# Side-chain swaps in a minibinder for a DUF448 domain-containing protein

The target is a DUF448 domain-containing protein from Chloroflexota.

Target sequence: MSDVKAKGEAHGCIVCGRLYQLYVVHDSQGRYVGSKVMSAGGKEVKGYGRPLVACERHSKEEIERAVNRVYGKQKEEDD

Starting binder: SKAEFLEFLNSFIKYAKKFLKMAKKDKDLRKEAGDSNLREFASLLSAARILLKMPLSAKQRKIIYKIFQKAMEKMLEIEFKAELRKKARALQ

This is the structural model for those sequences.
Amino acid sequence: MSDVKAKGEAHGCIVCGRLYQLYVVHDSQGRYVGSKVMSAGGKEVKGYGRPLVACERHSKEEIERAVNRVYGKQKEEDD
Amino acid sequence: SKAEFLEFLNSFIKYAKKFLKMAKKDKDLRKEAGDSNLREFASLLSAARILLKMPLSAKQRKIIYKIFQKAMEKMLEIEFKAELRKKARALQ
Repeated sequence: MSDVKAKGEAHGCIVCGRLYQLYVVHDSQGRYVGSKVMSAGGKEVKGYGRPLVACERHSKEEIERAVNRVYGKQKEEDD
Repeated sequence: SKAEFLEFLNSFIKYAKKFLKMAKKDKDLRKEAGDSNLREFASLLSAARILLKMPLSAKQRKIIYKIFQKAMEKMLEIEFKAELRKKARALQ
């Protein structure tokens, strides 16, 4: 049975940078388990193994392009 | 800031209401939480509603924020622990 730890963090919308308050949950080994968006207007972006948020108004395609731009397999100059 | 504090308390109220409702319907969540925690969360929910209406100093908001922040984290930890246990059983 794994213990988990939740911590409040501010994260920017992956598309536009608007800040949202999240609670991010990790297991005892520091692996990402999940998160919840606590600020109005933002939604969790699931499926990437990290705490991602986007404004509710952004389309799925727009969000996916933004995630790929920031966290794609580029070796130089990470954002 | 005062606005961020009030937004936080409103978020706490919203989530705590949802958490307590889920615990009534979900035996795994209720078992993970335990009766003493459920009573504490209900008590803090009642307190949060009162605190929204009170004039509070910056020092008071800081102290209150820390108390409710810890409770929020505990509720989330309980929820995700219960979810992980359900997933582990489903795989067996």

Every structure and binding effect here is a model's prediction, presumably a reasonable guess, and none has been measured.

## Helix 4 and the target's strands

Trial 1. Does F80M make the starting binder less sticky toward the target?

Result: Yes, it is predicted to be far less sticky. The binder's Phe80, on helix 4, rests against the target's Val25, Val33, Gly34 and Lys36. With methionine there, the model cannot place the binder with confidence. A flat, rigid ring probably covers this patch better than a flexible chain. The starting design remains the running best.

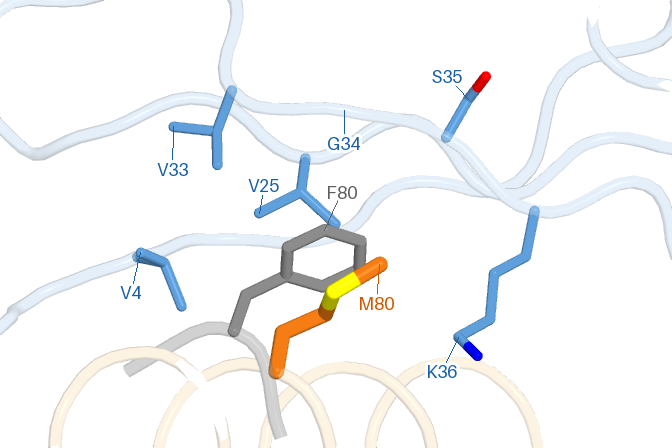
F80M near the target's Val25, Val33, Gly34 and Lys36, with the old side chain gray, the new one orange and target residues blue. Dashes in these pictures mark polar contacts in a single prediction; the discussion ignores those that don't recur across predictions.

Trial 2. What verdict would you give L76R for binding the target?

Result: Very unfavorable; predicted binding drops sharply. Leu76, a turn earlier on the binder's helix, lies against the target's Tyr23 and Lys36. The arginine variant has no reliable docking position, plausibly because it brings a long, positively charged side chain up to a lysine.

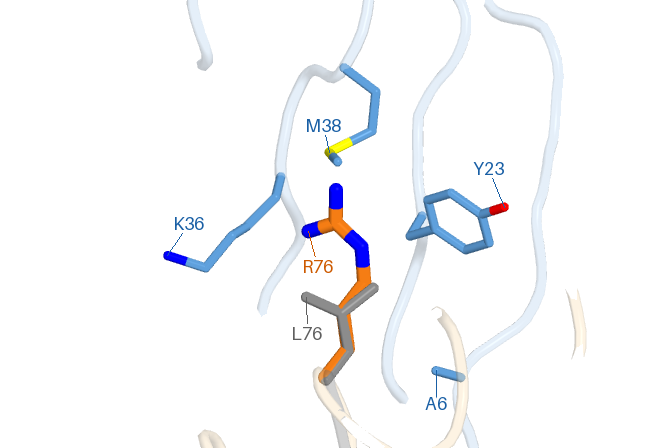
L76R, laid onto the earlier design's pose, with the target's Ala6, Tyr23, Lys36 and Met38.

Trial 3. Is E7P with L76A a neutral change as far as binding goes?

Result: No, it is predicted to be detrimental. Glu7, on the binder's helix 1, only grazes the target's Ser39 and Ala40, while Leu76 leans on target Tyr23 and Lys36. After both swaps, the binding arrangement is uncertain. Proline may disturb its helix and alanine may leave a hollow, but the effects cannot be separated.

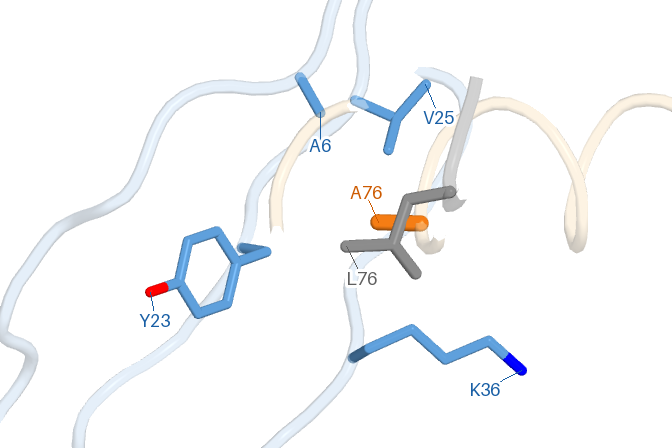
L76A with the target's Ala6, Tyr23, Val25 and Lys36.

Trial 4. Suppose you need a binder at least as good as the running best. Does E77V clear that bar?

Result: No, the prediction falls far short. The binder's Glu77 runs along the target's Val4, Lys5 and Ala6 and hydrogen bonds to the Ala6 backbone. Valine is shorter and its side chain cannot make that bond, which may be why no convincing complex emerges.

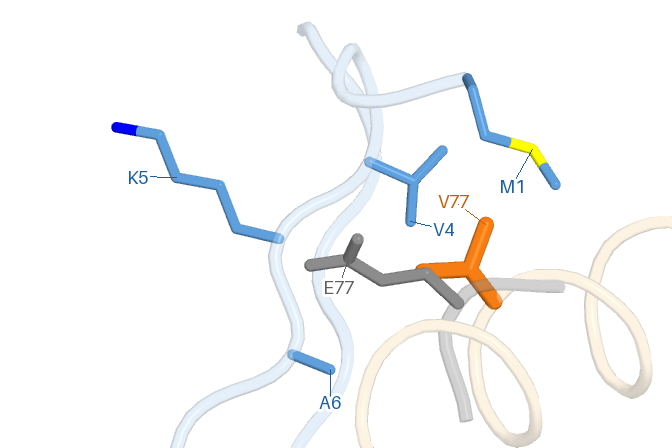
E77V with the target's Val4, Lys5 and Ala6.

Trial 5. With Q69M and E73I together, does the binder become less sticky?

Result: Yes, much less sticky in the model. Both positions on helix 4 originally touch the target's Tyr23, and Glu73 also meets target Ala6. With two nonpolar replacements, the binder's placement becomes doubtful. This stretch may prefer polar side chains, though neither swap can be blamed alone.

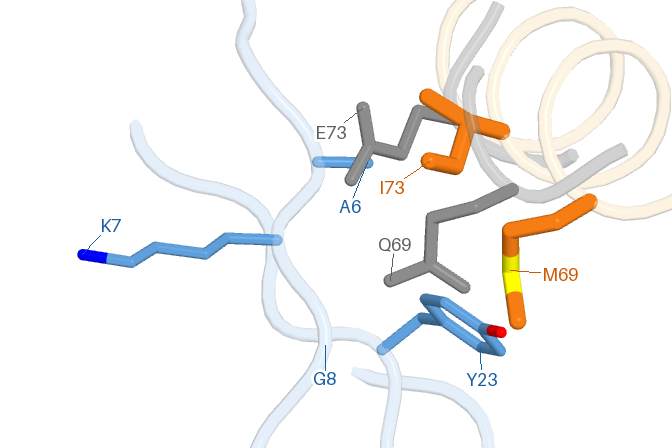
Q69M and E73I with the target's Ala6, Lys7, Gly8 and Tyr23.

Trial 6. How would you judge Q69Y for binding?

Result: Strongly unfavorable; computed binding goes a long way down. The binder's Gln69 sits against the target's Tyr23. Two aromatic rings can stack, but the model finds no dependable fit for this variant. Tyrosine may simply be too bulky here.

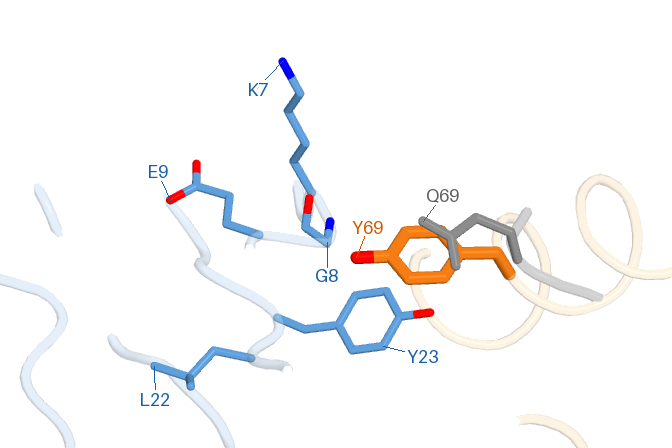
Q69Y, laid onto the earlier design's pose, with the target's Gly8, Glu9, Leu22 and Tyr23.

Trial 7. Is F80V neutral for binding?

Result: No, it is expected to be detrimental. Valine keeps the position hydrophobic, but is probably too small to span the target's Val25, Val33, Gly34 and Lys36 as the ring does. As with methionine, the binder is left without a clear seat.

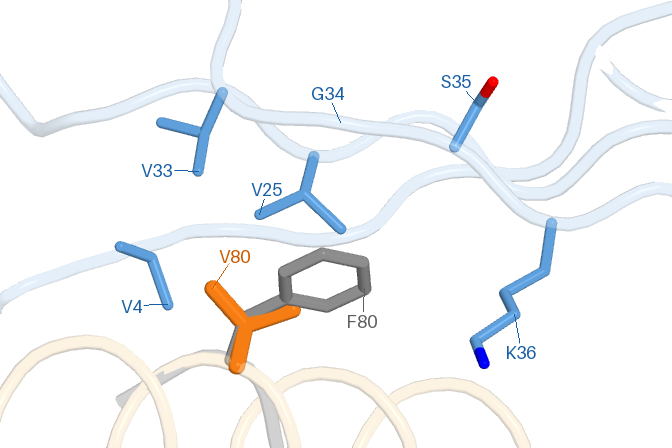
F80V with the target's Val25, Val33, Gly34 and Lys36.

## Around the target's N-terminus

Trial 8. Does K81R with R85K at least match the running best?

Result: Yes, and it is predicted to surpass it. On helix 4, Lys81 forms a salt bridge with the target's Asp3, whereas Arg81 lies against target Ser2. The binder's Arg85 touches target Met1, while Lys85 has no lasting partner. These contacts do not explain the gain, and neither swap is tested alone. Both are carried forward in the new running best.

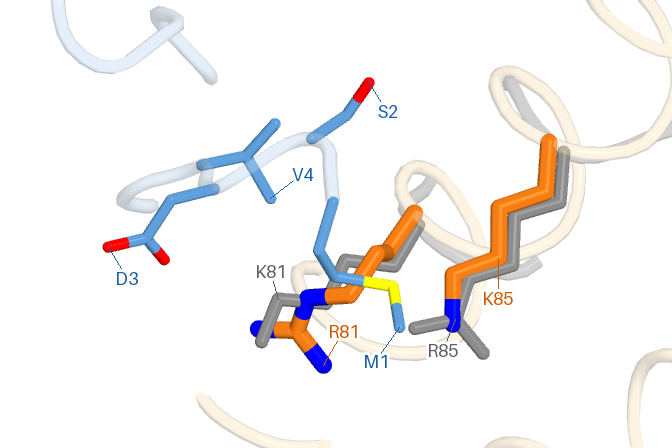
K81R and R85K with the target's Met1, Ser2, Asp3 and Val4.

Trial 9. Do E77I and L84N together make the binder less sticky?

Result: Yes, predicted binding is far weaker. The binder's Glu77 holds the backbone of the target's Ala6, and its Leu84, further along helix 4, touches target Ser2 and Val33. The variant cannot be positioned reliably. Isoleucine lacks a hydrogen bonding group, as valine does, but putting polar asparagine beside a nonpolar target residue could also contribute.

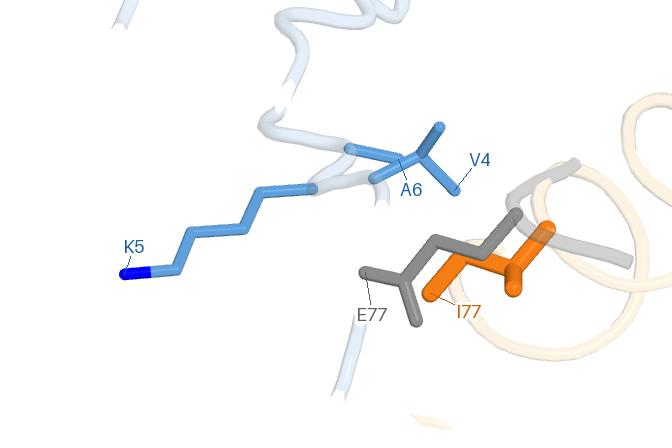
E77I with the target's Val4, Lys5 and Ala6.

Trial 10. What is your verdict on K85L?

Result: Neutral; predicted binding is about flat. Neither lysine nor leucine at binder position 85 keeps a consistent hold on the target. The neighboring Leu84 loses touch with the target's Ser2, apparently at little cost. The running best keeps Lys85.

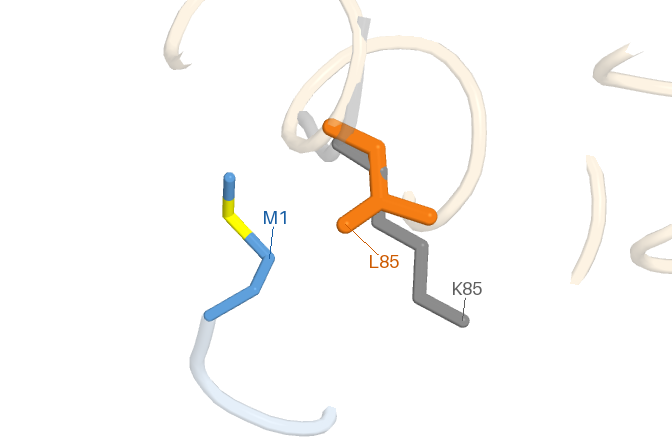
K85L with the target's Met1.

## The hydrophobic face of helix 4

Trial 11. Is M72W a neutral swap for binding?

Result: No, the model finds it detrimental. The binder's Met72 nestles against the target's Tyr23 and Met38, and tryptophan touches the same residues, so the contacts leave the loss unexplained. A flexible chain may adapt to this spot better than a large, rigid ring system. Met72 stays.

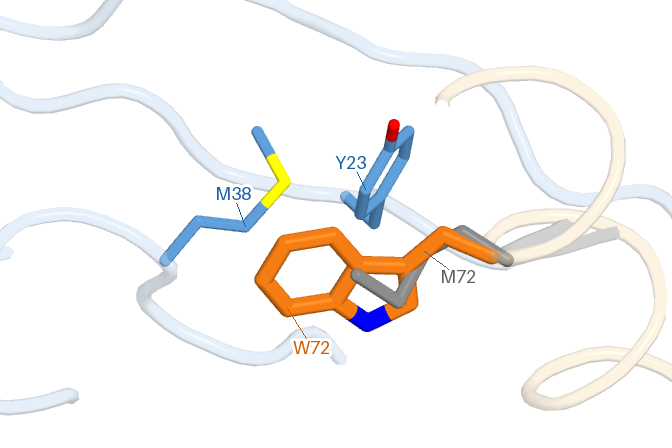
M72W with the target's Tyr23 and Met38.

Trial 12. Does E40L with F80M clear the bar set by the running best?

Result: No, it is predicted to fall short. Glu40, on the binder's helix 3, has no regular contact with the target, while Phe80 here covers target Val25, Val33, Gly34 and Ser35. The model is unsure where the variant docks. Losing the ring is the likelier cause, since F80M alone hurts the starting design.

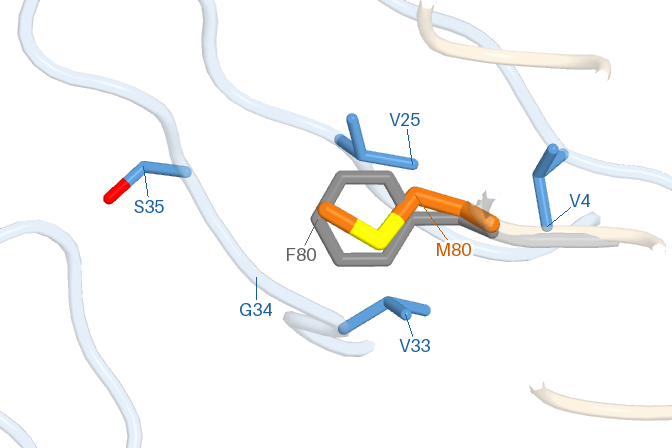
F80M with the target's Val25, Val33, Gly34 and Ser35.

Trial 13. With L76I, does the binder become less sticky?

Result: No, it is predicted to become far stickier. The binder's Leu76 contacts the target's Tyr23 and Lys36, whereas Ile76 contacts Tyr23 and Ala6. Nearby, the binder's Gln69 gains a hydrogen bond to that tyrosine. Isoleucine is the same size as leucine but branches closer to the backbone, which may seat the helix more snugly on the strands. Ile76 joins Arg81 and Lys85 in the running best.

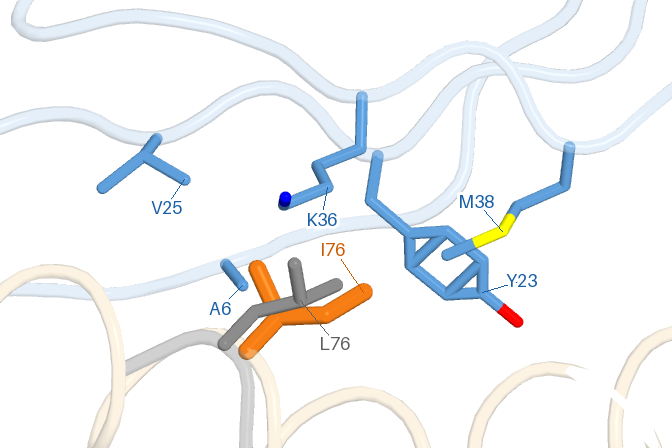
L76I with the target's Ala6, Tyr23, Val25 and Lys36.

## The polar positions along helix 4

Trial 14. What verdict does K85E deserve?

Result: Neutral; computed binding hardly moves. In the current running best, the binder's Lys85 touches the target's Ser2. Glutamate hydrogen bonds to that serine's backbone and rests against target Met1. Chain ends are often mobile, so a bond here may be worth little. The swap is not kept.

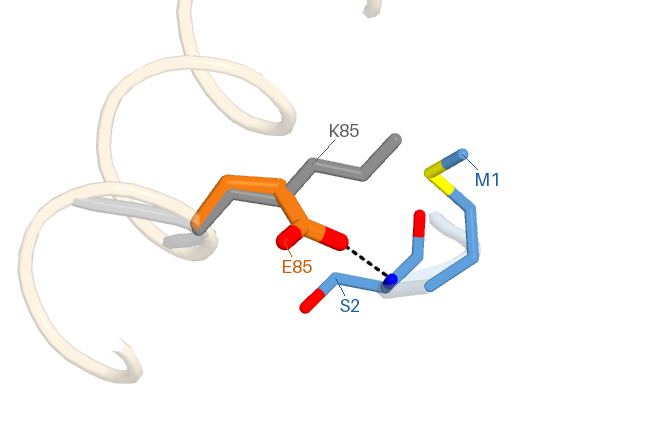
K85E with the target's Met1 and Ser2.

Trial 15. Are E73H and E79D, taken together, neutral for binding?

Result: No, they are predicted to be highly detrimental. The binder's His73 keeps glutamate's contacts with the target's Ala6 and Tyr23. However, Asp79 loses the salt bridge that Glu79 makes with target Lys36, and the binder's Ile76 loses contact with Ala6. Aspartate has the same charge but may be too short to reach the lysine, although the histidine could share the blame.

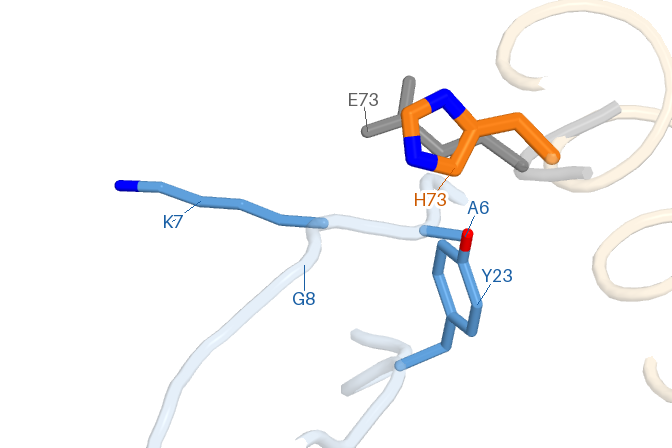
E73H with the target's Ala6, Lys7, Gly8 and Tyr23.

Trial 16. Is the variant with E77M and R81H at least as good as the running best?

Result: No, its predicted binding falls far below. Before the swaps, the binder's Glu77 bonds to the backbone of the target's Ala6 and Arg81 touches target Ser2. Afterward, no trustworthy arrangement appears. Methionine has roughly glutamate's reach without its carboxylate, which suggests length is not enough, though R81H may also matter.

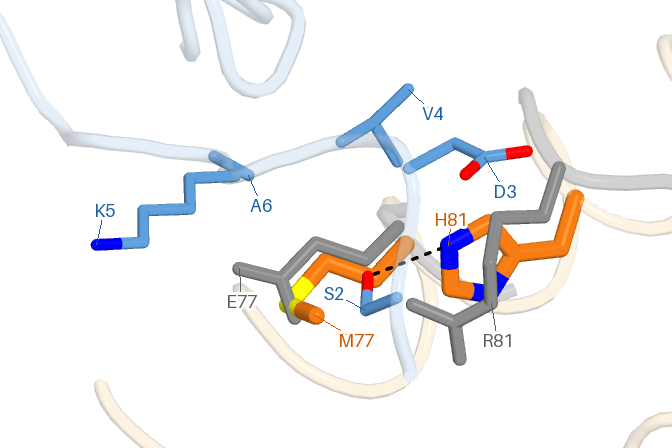
E77M and R81H with the target's Ser2, Asp3, Val4, Lys5 and Ala6.

Trial 17. Does Q69D leave the binder less sticky toward the target?

Result: No, it is expected to be stickier. At binder position 69, glutamine and aspartate both touch the target's Tyr23 and hydrogen bond to it, so the contacts alone do not account for the gain. A shorter, charged side chain may accept that bond more strongly while giving up less freedom of movement. Asp69 is carried forward.

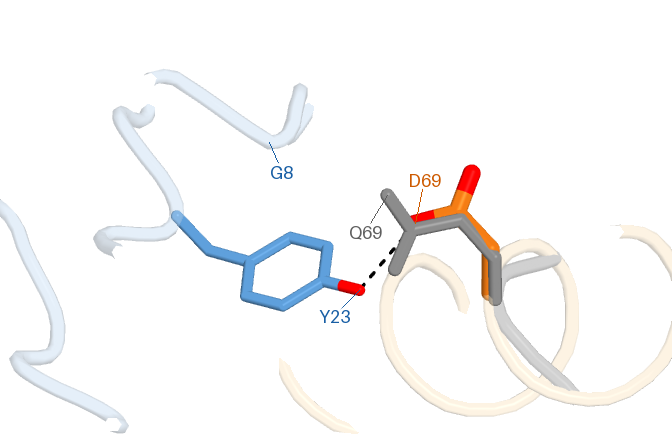
Q69D with the target's Gly8 and Tyr23.

## What this target wants from a binder

The overall best design carries Q69D, L76I, K81R and R85K, and is predicted to bind far better than the start, with a confidently modeled interface.

Final binder: SKAEFLEFLNSFIKYAKKFLKMAKKDKDLRKEAGDSNLREFASLLSAARILLKMPLSAKQRKIIYKIFDKAMEKMIEIEFRAELKKKARALQ

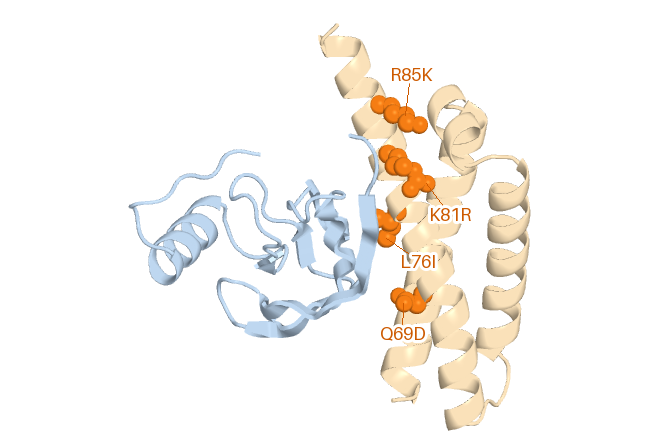
The whole final complex, with the target pale blue, the binder pale orange and the side chains that differ from the start as orange spheres.

The predictions favor a helix laid against the target's strands, with a closely fitted hydrophobic face. On the binder, that means an aromatic Phe80 over the target's Val25, Val33 and Gly34, a branched Ile76 against target Ala6 and Tyr23 (and Lys36 in the final model), and a flexible Met72 against target Tyr23 and Met38. The binder's Leu84 extends this face to target Val33.

Around that face, they favor acidic side chains of particular lengths. The binder's Asp69 bonds to target Tyr23, Glu73 lies against target Ala6 and Tyr23, Glu77 reaches the Ala6 backbone, and Glu79 pairs with target Lys36. From helix 1, Ser11, which is never varied, adds a hydrogen bond to the backbone of the target's Met38. The binder's Arg81 and Lys85 are favored as a pair, though position 85 also tolerates leucine and glutamate.

The predictions argue against giving up the ring at binder position 80, placing arginine at 76, adding large aromatics at 69 or 72, or making 77 nonpolar. Shortening 76 or 79 and replacing Glu73 or Leu84 also look risky, although that evidence comes only from paired swaps.